Biochemist: The target is flagellar protein FliS: MSFAHNQAMSAYRTAAAQVPPNVAVVKLYDLAIRSIRLAIVSLGEGKVEDTYIAVNKACQVLRGLTSNLRFSPDNDMADTLKSTYVANMIALHTAFGKPDAARRYAQIAEGLLELRNAWADIAGMPRAKSLLQRSTSNAVRTPL

The starting nanobody, numbered sequentially along its chain, is: EVQLVESGGGLVQAGGSLRLSCVASGIDIESLWLAWYRQPPGNERDWVATILDDEIRLADSVKGRFTVSRDNAKNTLYLQMNSLEPEDTATYYCWDFVRNIWGQGTLVTVSS

Computed backbone of the complex, before any changes:
Amino acid sequence: MSFAHNQAMSAYRTAAAQVPPNVAVVKLYDLAIRSIRLAIVSLGEGKVEDTYIAVNKACQVLRGLTSNLRFSPDNDMADTLKSTYVANMIALHTAFGKPDAARRYAQIAEGLLELRNAWADIAGMPRAKSLLQRSTSNAVRTPL
Amino acid sequence: EVQLVESGGGLVQAGGSLRLSCVASGIDIESLWLAWYRQPPGNERDWVATILDDEIRLADSVKGRFTVSRDNAKNTLYLQMNSLEPEDTATYYCWDFVRNIWGQGTLVTVSS
């Protein structure tokens, strides 16, 4: 087996391993987003303890995503993702008990959904629908 | 500006039925995070029902008697109330709990 063939097989294995199971990552994002949606619904129903439980579950999923990152000195993608997950966990805890908590949870979930859809594009999976309607679409519809 | 307007309240005898409407303007209703609440005279507002996408959630006190539906073409949320009891007497509100927007309320009175 030639040296060039061995280099080609090594490059193939590296490329195939560069992106871990993207479907599993998308499913973990979906679990985190579903937990935040439950927090919003529980808050809208006046169920404060259920809200807290759902927020904590979302944070546990984000910690799980963080723990499974593979860091490399040649690639800062894992560092960027870690910073993003930590920021979202902080945002979830900071919003708890605030008068605008439901709005903050919805915005956090929307940001995670954007990331989820980026992974879904790579994995060849369908994109999930936005949780928020953009207000400018209604303004544009008004006739002159 | 997003607005919610309830209607359909009135006087009804115990055992009767009534359908409330909540019309949204300024946004498509399917983008809202909507709940029905009610405020009995002299009491706090109580959660009645929530709709999110296709999932409907009901307070235990109204399960089997109330249903919720949404007509996206009319931008309207409905609360169908059956087997009404005097304890259902309240002002009924729809609420977007993400945007914190309340309707003005519609009064339902259930007589003995």

Structural biologist: Every structure and binding effect here is computed, not measured.

Biochemist: The first design is Ile27Leu + Thr50Val + Arg57Gly. In CDR1, Ile27 grazes target Gln133. In CDR2, Thr50 hydrogen-bonds to target Glu45, while Arg57 forms a salt bridge with it and lies against target Val41. What affinity change is expected?

Structural biologist: A large predicted decrease, with no reliable pose. Losing both polar partners of Glu45 is a plausible cause, though the replacements are not separated. The starting nanobody remains the reference, our best so far.

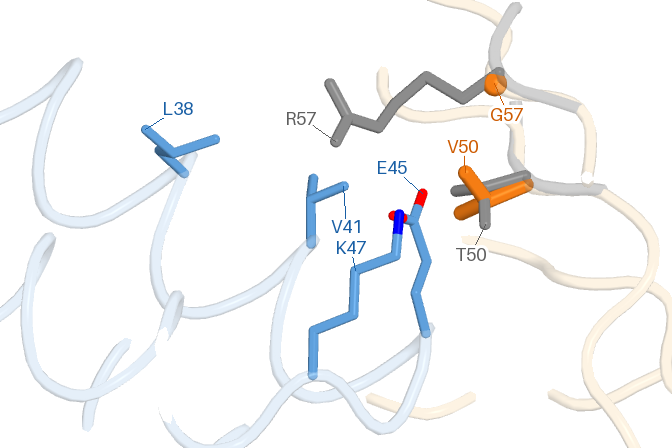
Arg57Gly and Thr50Val laid onto the earlier pose near target Val41, Glu45 and Lys47, with old side chains gray, new ones orange and target residues blue. Dashes in these pictures mark polar contacts in a single prediction; the discussion ignores those that don't recur across predictions.

Biochemist: Phe97 in CDR3 rests on the target's helical Ile40, Val41 and Gly44. Does Phe97Ile improve, impair or maintain binding?

Structural biologist: It likely improves it, and becomes the reference. Ile97 keeps only Gly44, but the pose shifts. The binder gains hydrogen bonds to the backbone of target Gly46, Arg103 and Pro99, while Thr50 loses Glu45. A smaller side chain may let the nanobody settle better.

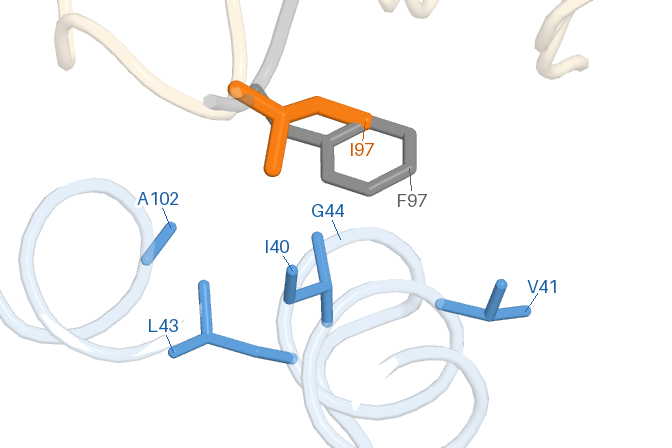
Phe97Ile beside target Ile40, Val41 and Gly44.

Biochemist: Asp54 in CDR2 has no stable target contact. Does Asp54Glu raise binding?

Structural biologist: It doesn't; predicted binding is flat. The longer acid finds no lasting partner either, so we keep Asp54.

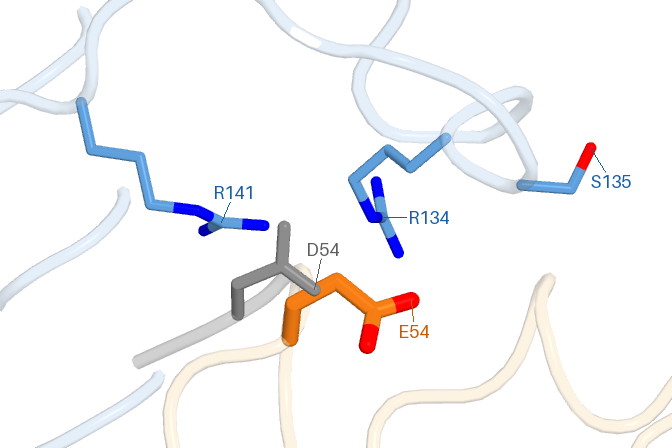
Asp54Glu with target Arg134, Ser135 and Arg141.

Biochemist: Asp28 in CDR1 also lacks a regular partner. What is the consequence of Asp28Tyr?

Structural biologist: Essentially unaltered binding in the prediction. Tyr28 brushes target Ser135, and binder Val98 picks up target Ala106. The ring seems too peripheral to help, and Asp28 stays.

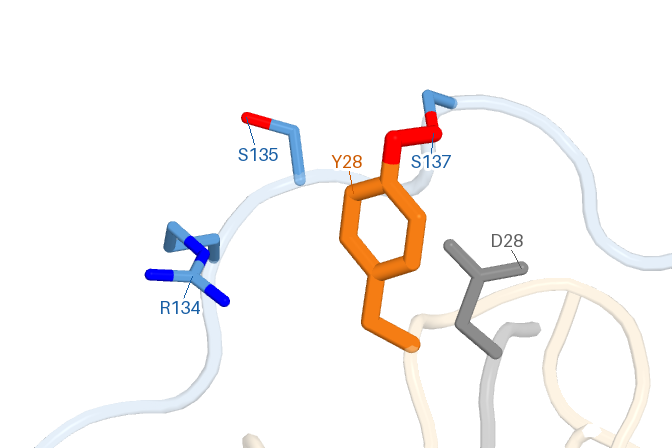
Asp28Tyr near target Arg134, Ser135 and Ser137.

Biochemist: Glu30 in CDR1 has no steady contact, Asp53 in CDR2 just reaches target Arg37, and Arg57 pairs with target Glu45. Does binding survive Glu30Gly + Asp53Glu + Arg57Ile intact?

Structural biologist: No, it is predicted to weaken sharply, with no trustworthy pose, so the reference stands. Both designs lacking Arg57 fare this way. That implicates its salt bridge, although each carries other replacements.

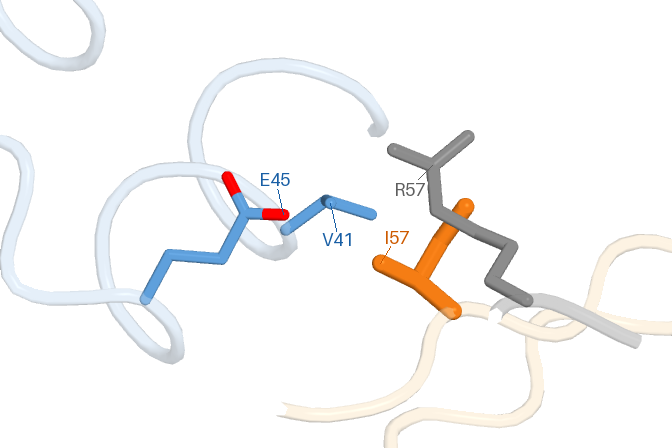
Arg57Ile with target Val41 and Glu45.

Biochemist: Trp33 in CDR1 covers target Arg37, Ile40 and Val41, and Asn100 in CDR3 hydrogen-bonds to the backbone of target Pro99. What change is expected from Trp33Tyr + Asn100Tyr?

Structural biologist: An increase in predicted affinity, giving a new reference. Tyr33 leaves Val41, keeps the other two and hydrogen-bonds to Arg37. Tyr100 retains the Pro99 bond and meets target Asp100. As the pose moves, binder Glu30 pairs with target Lys129, while the bonds to target Gly46 and Arg103 go. The slimmer ring at 33 may fit better, but either replacement could be responsible.

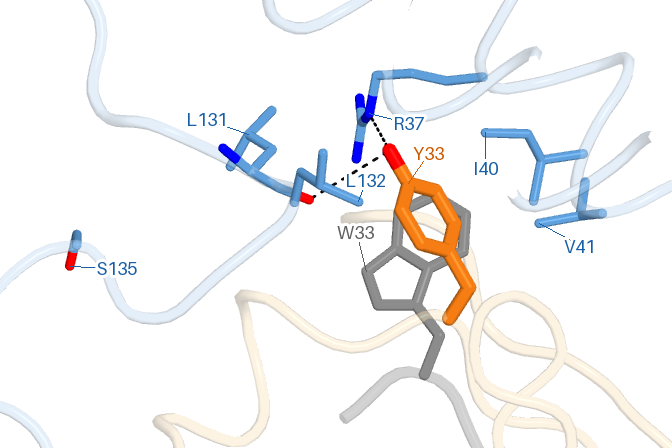
Trp33Tyr among target Arg37, Ile40, Val41 and Leu131.

Biochemist: Ile27 now lies against target Gln133 and Arg134, and Trp95 in CDR3 against target Gly44. What is your estimate for Ile27Asp + Trp95Phe?

Structural biologist: It likely maintains binding. Asp27 only skims Gln133, Phe95 has no persistent contact, and binder Ile97 gains target Ile40. The lost contacts appear dispensable or compensated. Neither replacement is kept.

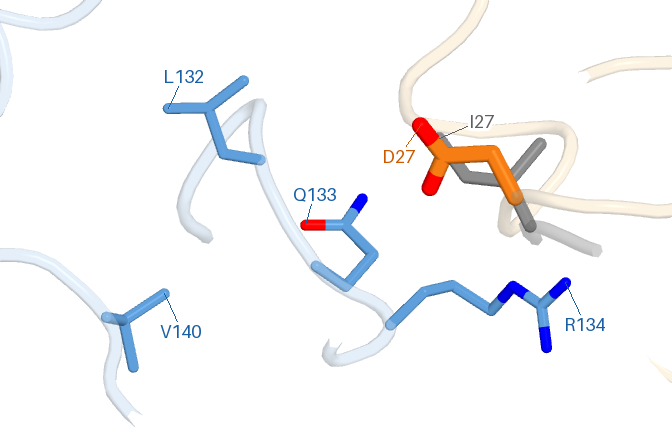
Ile27Asp near target Leu132, Gln133 and Arg134.

Biochemist: Ile97 sits on target Gly44. Does Ile97Leu raise binding?

Structural biologist: It doesn't; it lowers predicted binding, so Ile97 stays. Leucine adds target Val41, but binder Asp53 loses its salt bridge to target Arg37, Thr50 its packing on target Glu45, and Trp95 its contact with Gly44. Phenylalanine also reaches Val41 and trails isoleucine, suggesting that a compact shape, branched near the backbone, matters more than extra contact.

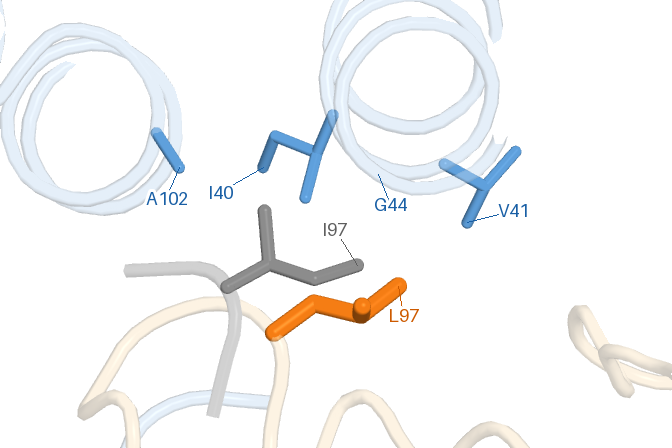
Ile97Leu with target Ile40, Val41 and Gly44.

Biochemist: Tyr33 hydrogen-bonds to target Arg37 and touches Ile40, while Leu52 in CDR2 spans target Arg37, Leu38 and Val41. How would you summarise Tyr33Trp + Leu52Val?

Structural biologist: Greatly reduced binding in the model, and we keep neither. Trp33 adds target Val41 and Leu131 but loses the hydrogen bond, and Val52 holds only Val41. The pose shifts, separating binder Glu30 from target Lys129. A bulkier ring and shorter neighbour may fit the helix poorly, though I cannot apportion the blame.

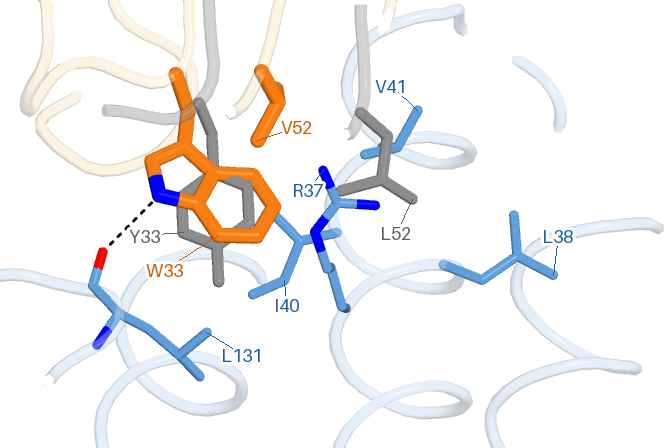
Tyr33Trp and Leu52Val with target Arg37, Leu38, Val41 and Leu131.

Biochemist: Asp53 forms a salt bridge with target Arg37. Does binding come through Asp53Gly intact?

Structural biologist: No, it is predicted to weaken, and Asp53 stays. Glycine has no steady contact. The missing charge pair is the likely cost, perhaps along with a floppier loop.

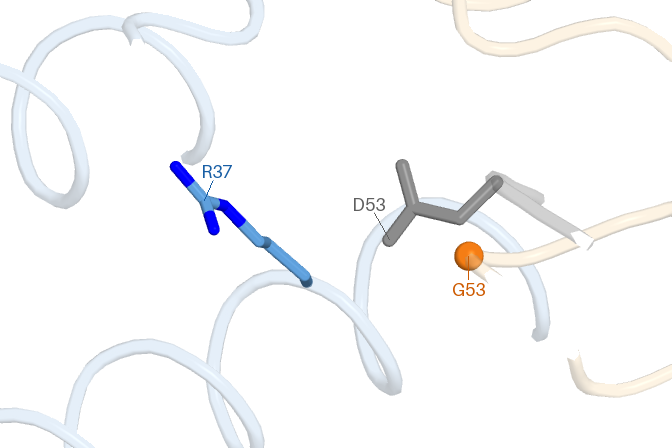
Asp53Gly beside target Arg37.

Biochemist: Tyr33Phe removes the hydroxyl from the residue that hydrogen-bonds to target Arg37 and packs against it and Ile40. What is the expected affinity change?

Structural biologist: None to speak of in the prediction, so we retain Tyr33. Phenylalanine preserves both packing contacts, and binder Ile97 gains Ile40. The ring's fit apparently matters more than the hydrogen bond.

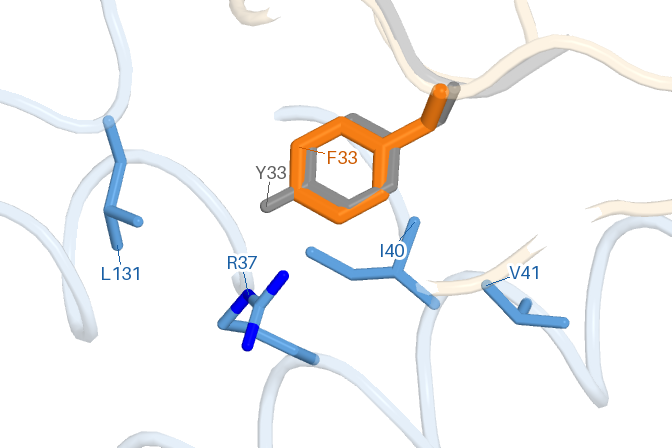
Tyr33Phe with target Arg37, Ile40 and Val41.

Biochemist: Ser31 in CDR1 lightly touches the target loop from Ser130 to Gln133, Tyr33 holds target Arg37 and Ile40, and Tyr100 meets target Pro99 and Asp100. Does Ser31Asp + Tyr33Trp + Tyr100Asp improve, impair or maintain binding?

Structural biologist: It likely impairs it severely, leaving the reference unchanged. Asp31 grazes target Lys129 and Leu131, and Trp33 trades the hydrogen bond for target Val41. The binder's Asp100 loses contact, possibly repelled by the target's Asp100. Tryptophan at 33 is again suspect, but again not alone.

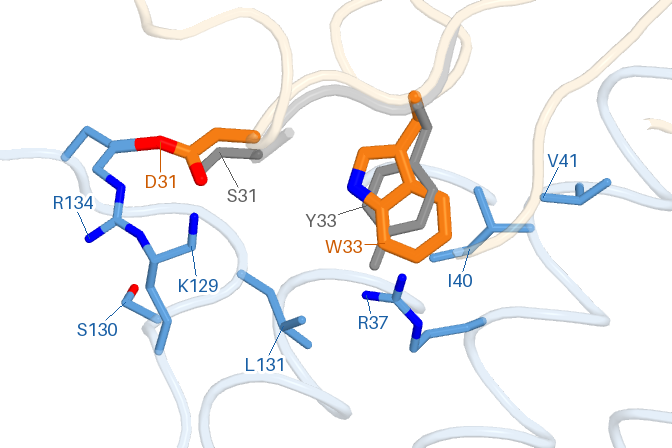
Tyr33Trp and Ser31Asp with target Arg37, Val41, Lys129 and Leu131.

Biochemist: Ile27 contacts target Gln133 and Arg134, Ile29 in CDR1 has no regular partner, and Tyr100 contacts target Pro99 and Asp100. Does Ile27His + Ile29Val + Tyr100Asn raise binding?

Structural biologist: It does in the prediction, and becomes the reference. His27 keeps Gln133, while Val29 and Asn100 make no lasting contact. The pose shifts and binder Val98 gains target Ile40. These contacts don't readily explain the improvement, though Tyr100 is evidently not essential.

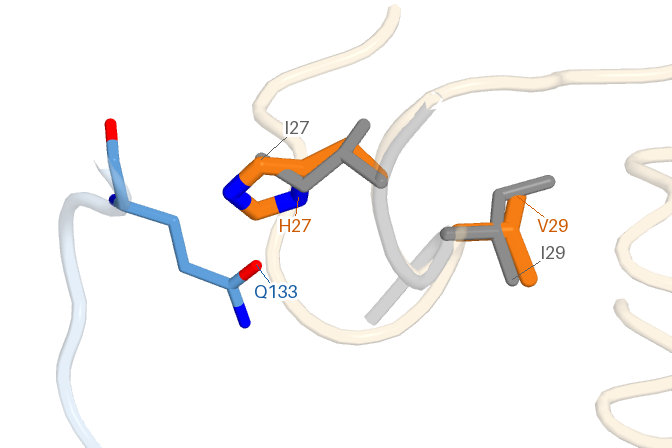
Ile27His and Ile29Val near target Gln133, with the old binder laid onto the new pose.

Biochemist: His27 rests on target Gln133, and Trp95 on target Gly44. What is the consequence of His27Phe + Trp95Val?

Structural biologist: Much reduced predicted binding, so neither is adopted. Phe27 spreads over target Leu132, Gln133 and Arg134, while Val95 loses contact. In the shifted pose, binder Thr50, Leu52 and Asp53 lose interactions with target Glu45, Leu38 and Arg37, respectively. Since a design with Phe95 is tolerated, that position may need an aromatic ring, or Phe27 may pull the nanobody askew.

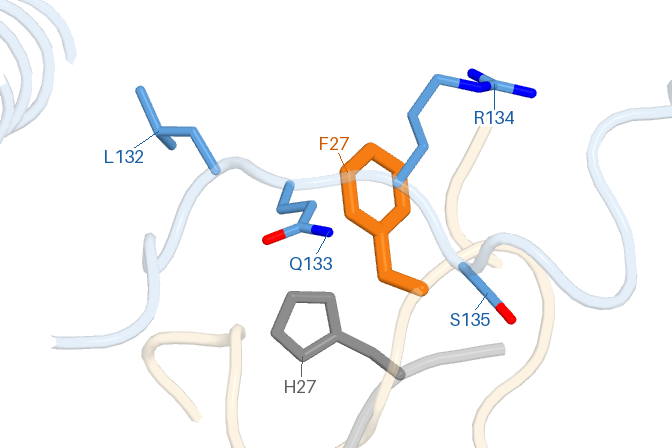
His27Phe with target Leu132, Gln133 and Arg134.

Biochemist: Asp53 pairs with target Arg37, and Val98 in CDR3 touches target Ile40 and Ala106. Does binding survive Asp53Leu + Val98Thr?

Structural biologist: Yes, it is predicted to stay intact, with no clear gain, so the reference holds. Thr98 adds target Ala102. Leu53 gives up the salt bridge for target Leu131, which binder His27, Ser31 and Tyr33 now also engage. Unlike glycine, leucine may repay the lost charge pair through hydrophobic packing, although Thr98 could contribute.

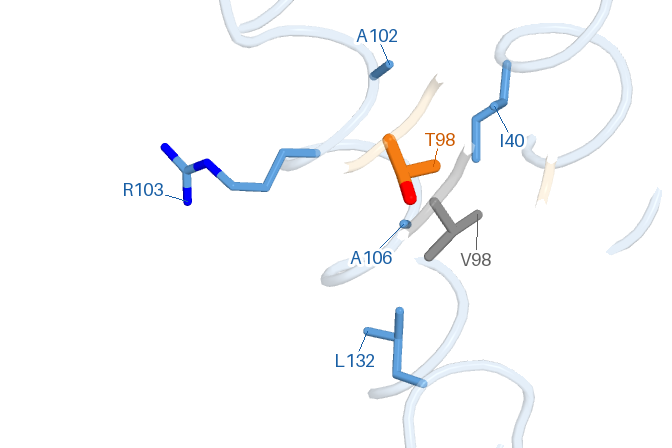
Val98Thr with target Ile40, Ala102 and Ala106.

Biochemist: Thr50 lies against target Val41 and Glu45 and hydrogen-bonds to the latter. What affinity change is expected from Thr50Ile?

Structural biologist: A large predicted decrease, so Thr50 stays. Isoleucine adds target Gly44 but cannot make the hydrogen bond. The pose moves, and binder Tyr33 loses its bond to target Arg37, Trp47 leaves target Lys47, and Leu52 leaves target Leu38. A small polar residue seems to suit this spot, consistent with the design containing Val50.

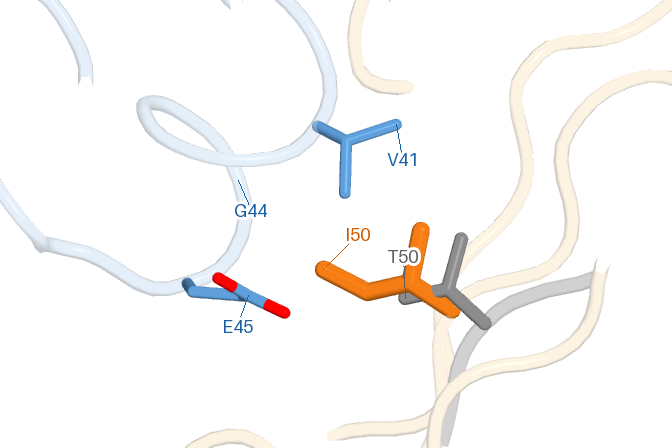
Thr50Ile with target Val41, Gly44 and Glu45, the old binder laid onto the new pose.

Biochemist: Which design is best overall?

Structural biologist: The one carrying Ile27His + Ile29Val + Trp33Tyr + Phe97Ile, with position 100 back to asparagine. Its predicted binding is far better than the starting nanobody's, and its interface is modelled with confidence. Its sequence is: EVQLVESGGGLVQAGGSLRLSCVASGHDVESLYLAWYRQPPGNERDWVATILDDEIRLADSVKGRFTVSRDNAKNTLYLQMNSLEPEDTATYYCWDIVRNIWGQGTLVTVSS

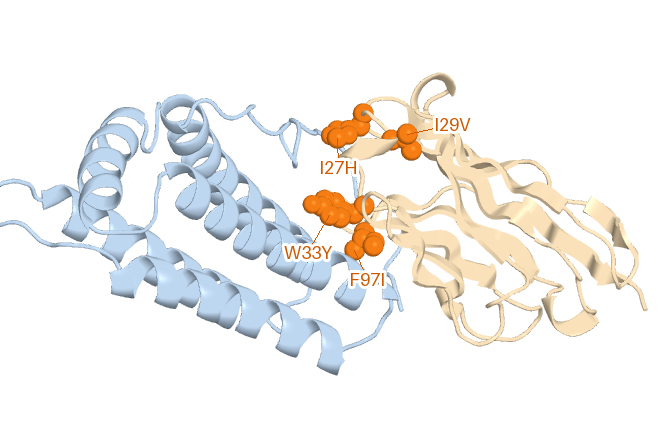
The final complex, with the target pale blue, the binder pale orange and side chains that differ from the start as orange spheres.

Biochemist: What does this target want from a binder?

Structural biologist: The predictions favor a close fit along the target helix from Arg37 to Glu45. On the binder, that means small, polar Thr50 and positive Arg57 facing Glu45, and compact Ile97 over Gly44. It also means tyrosine or phenylalanine at 33, Leu52 across the helix and probably an aromatic residue at 95. Asp53 pairs with Arg37, though leucine is tolerated alongside Thr98.

In the final model, framework Tyr37 and Trp47 hold the helix's end, Val98 meets target Ile40 and Ala106, and Asp28 and Glu30 pair with target Lys129.

The predictions argue against isoleucine at 50, leucine or phenylalanine at 97, and glycine at 53. On the evidence of combined replacements, they also discourage losing Arg57, restoring Trp33, or shrinking 52 or 95 to valine. Extra contacts at one position often accompany poorer predicted binding when their neighbours lose hold of the helix.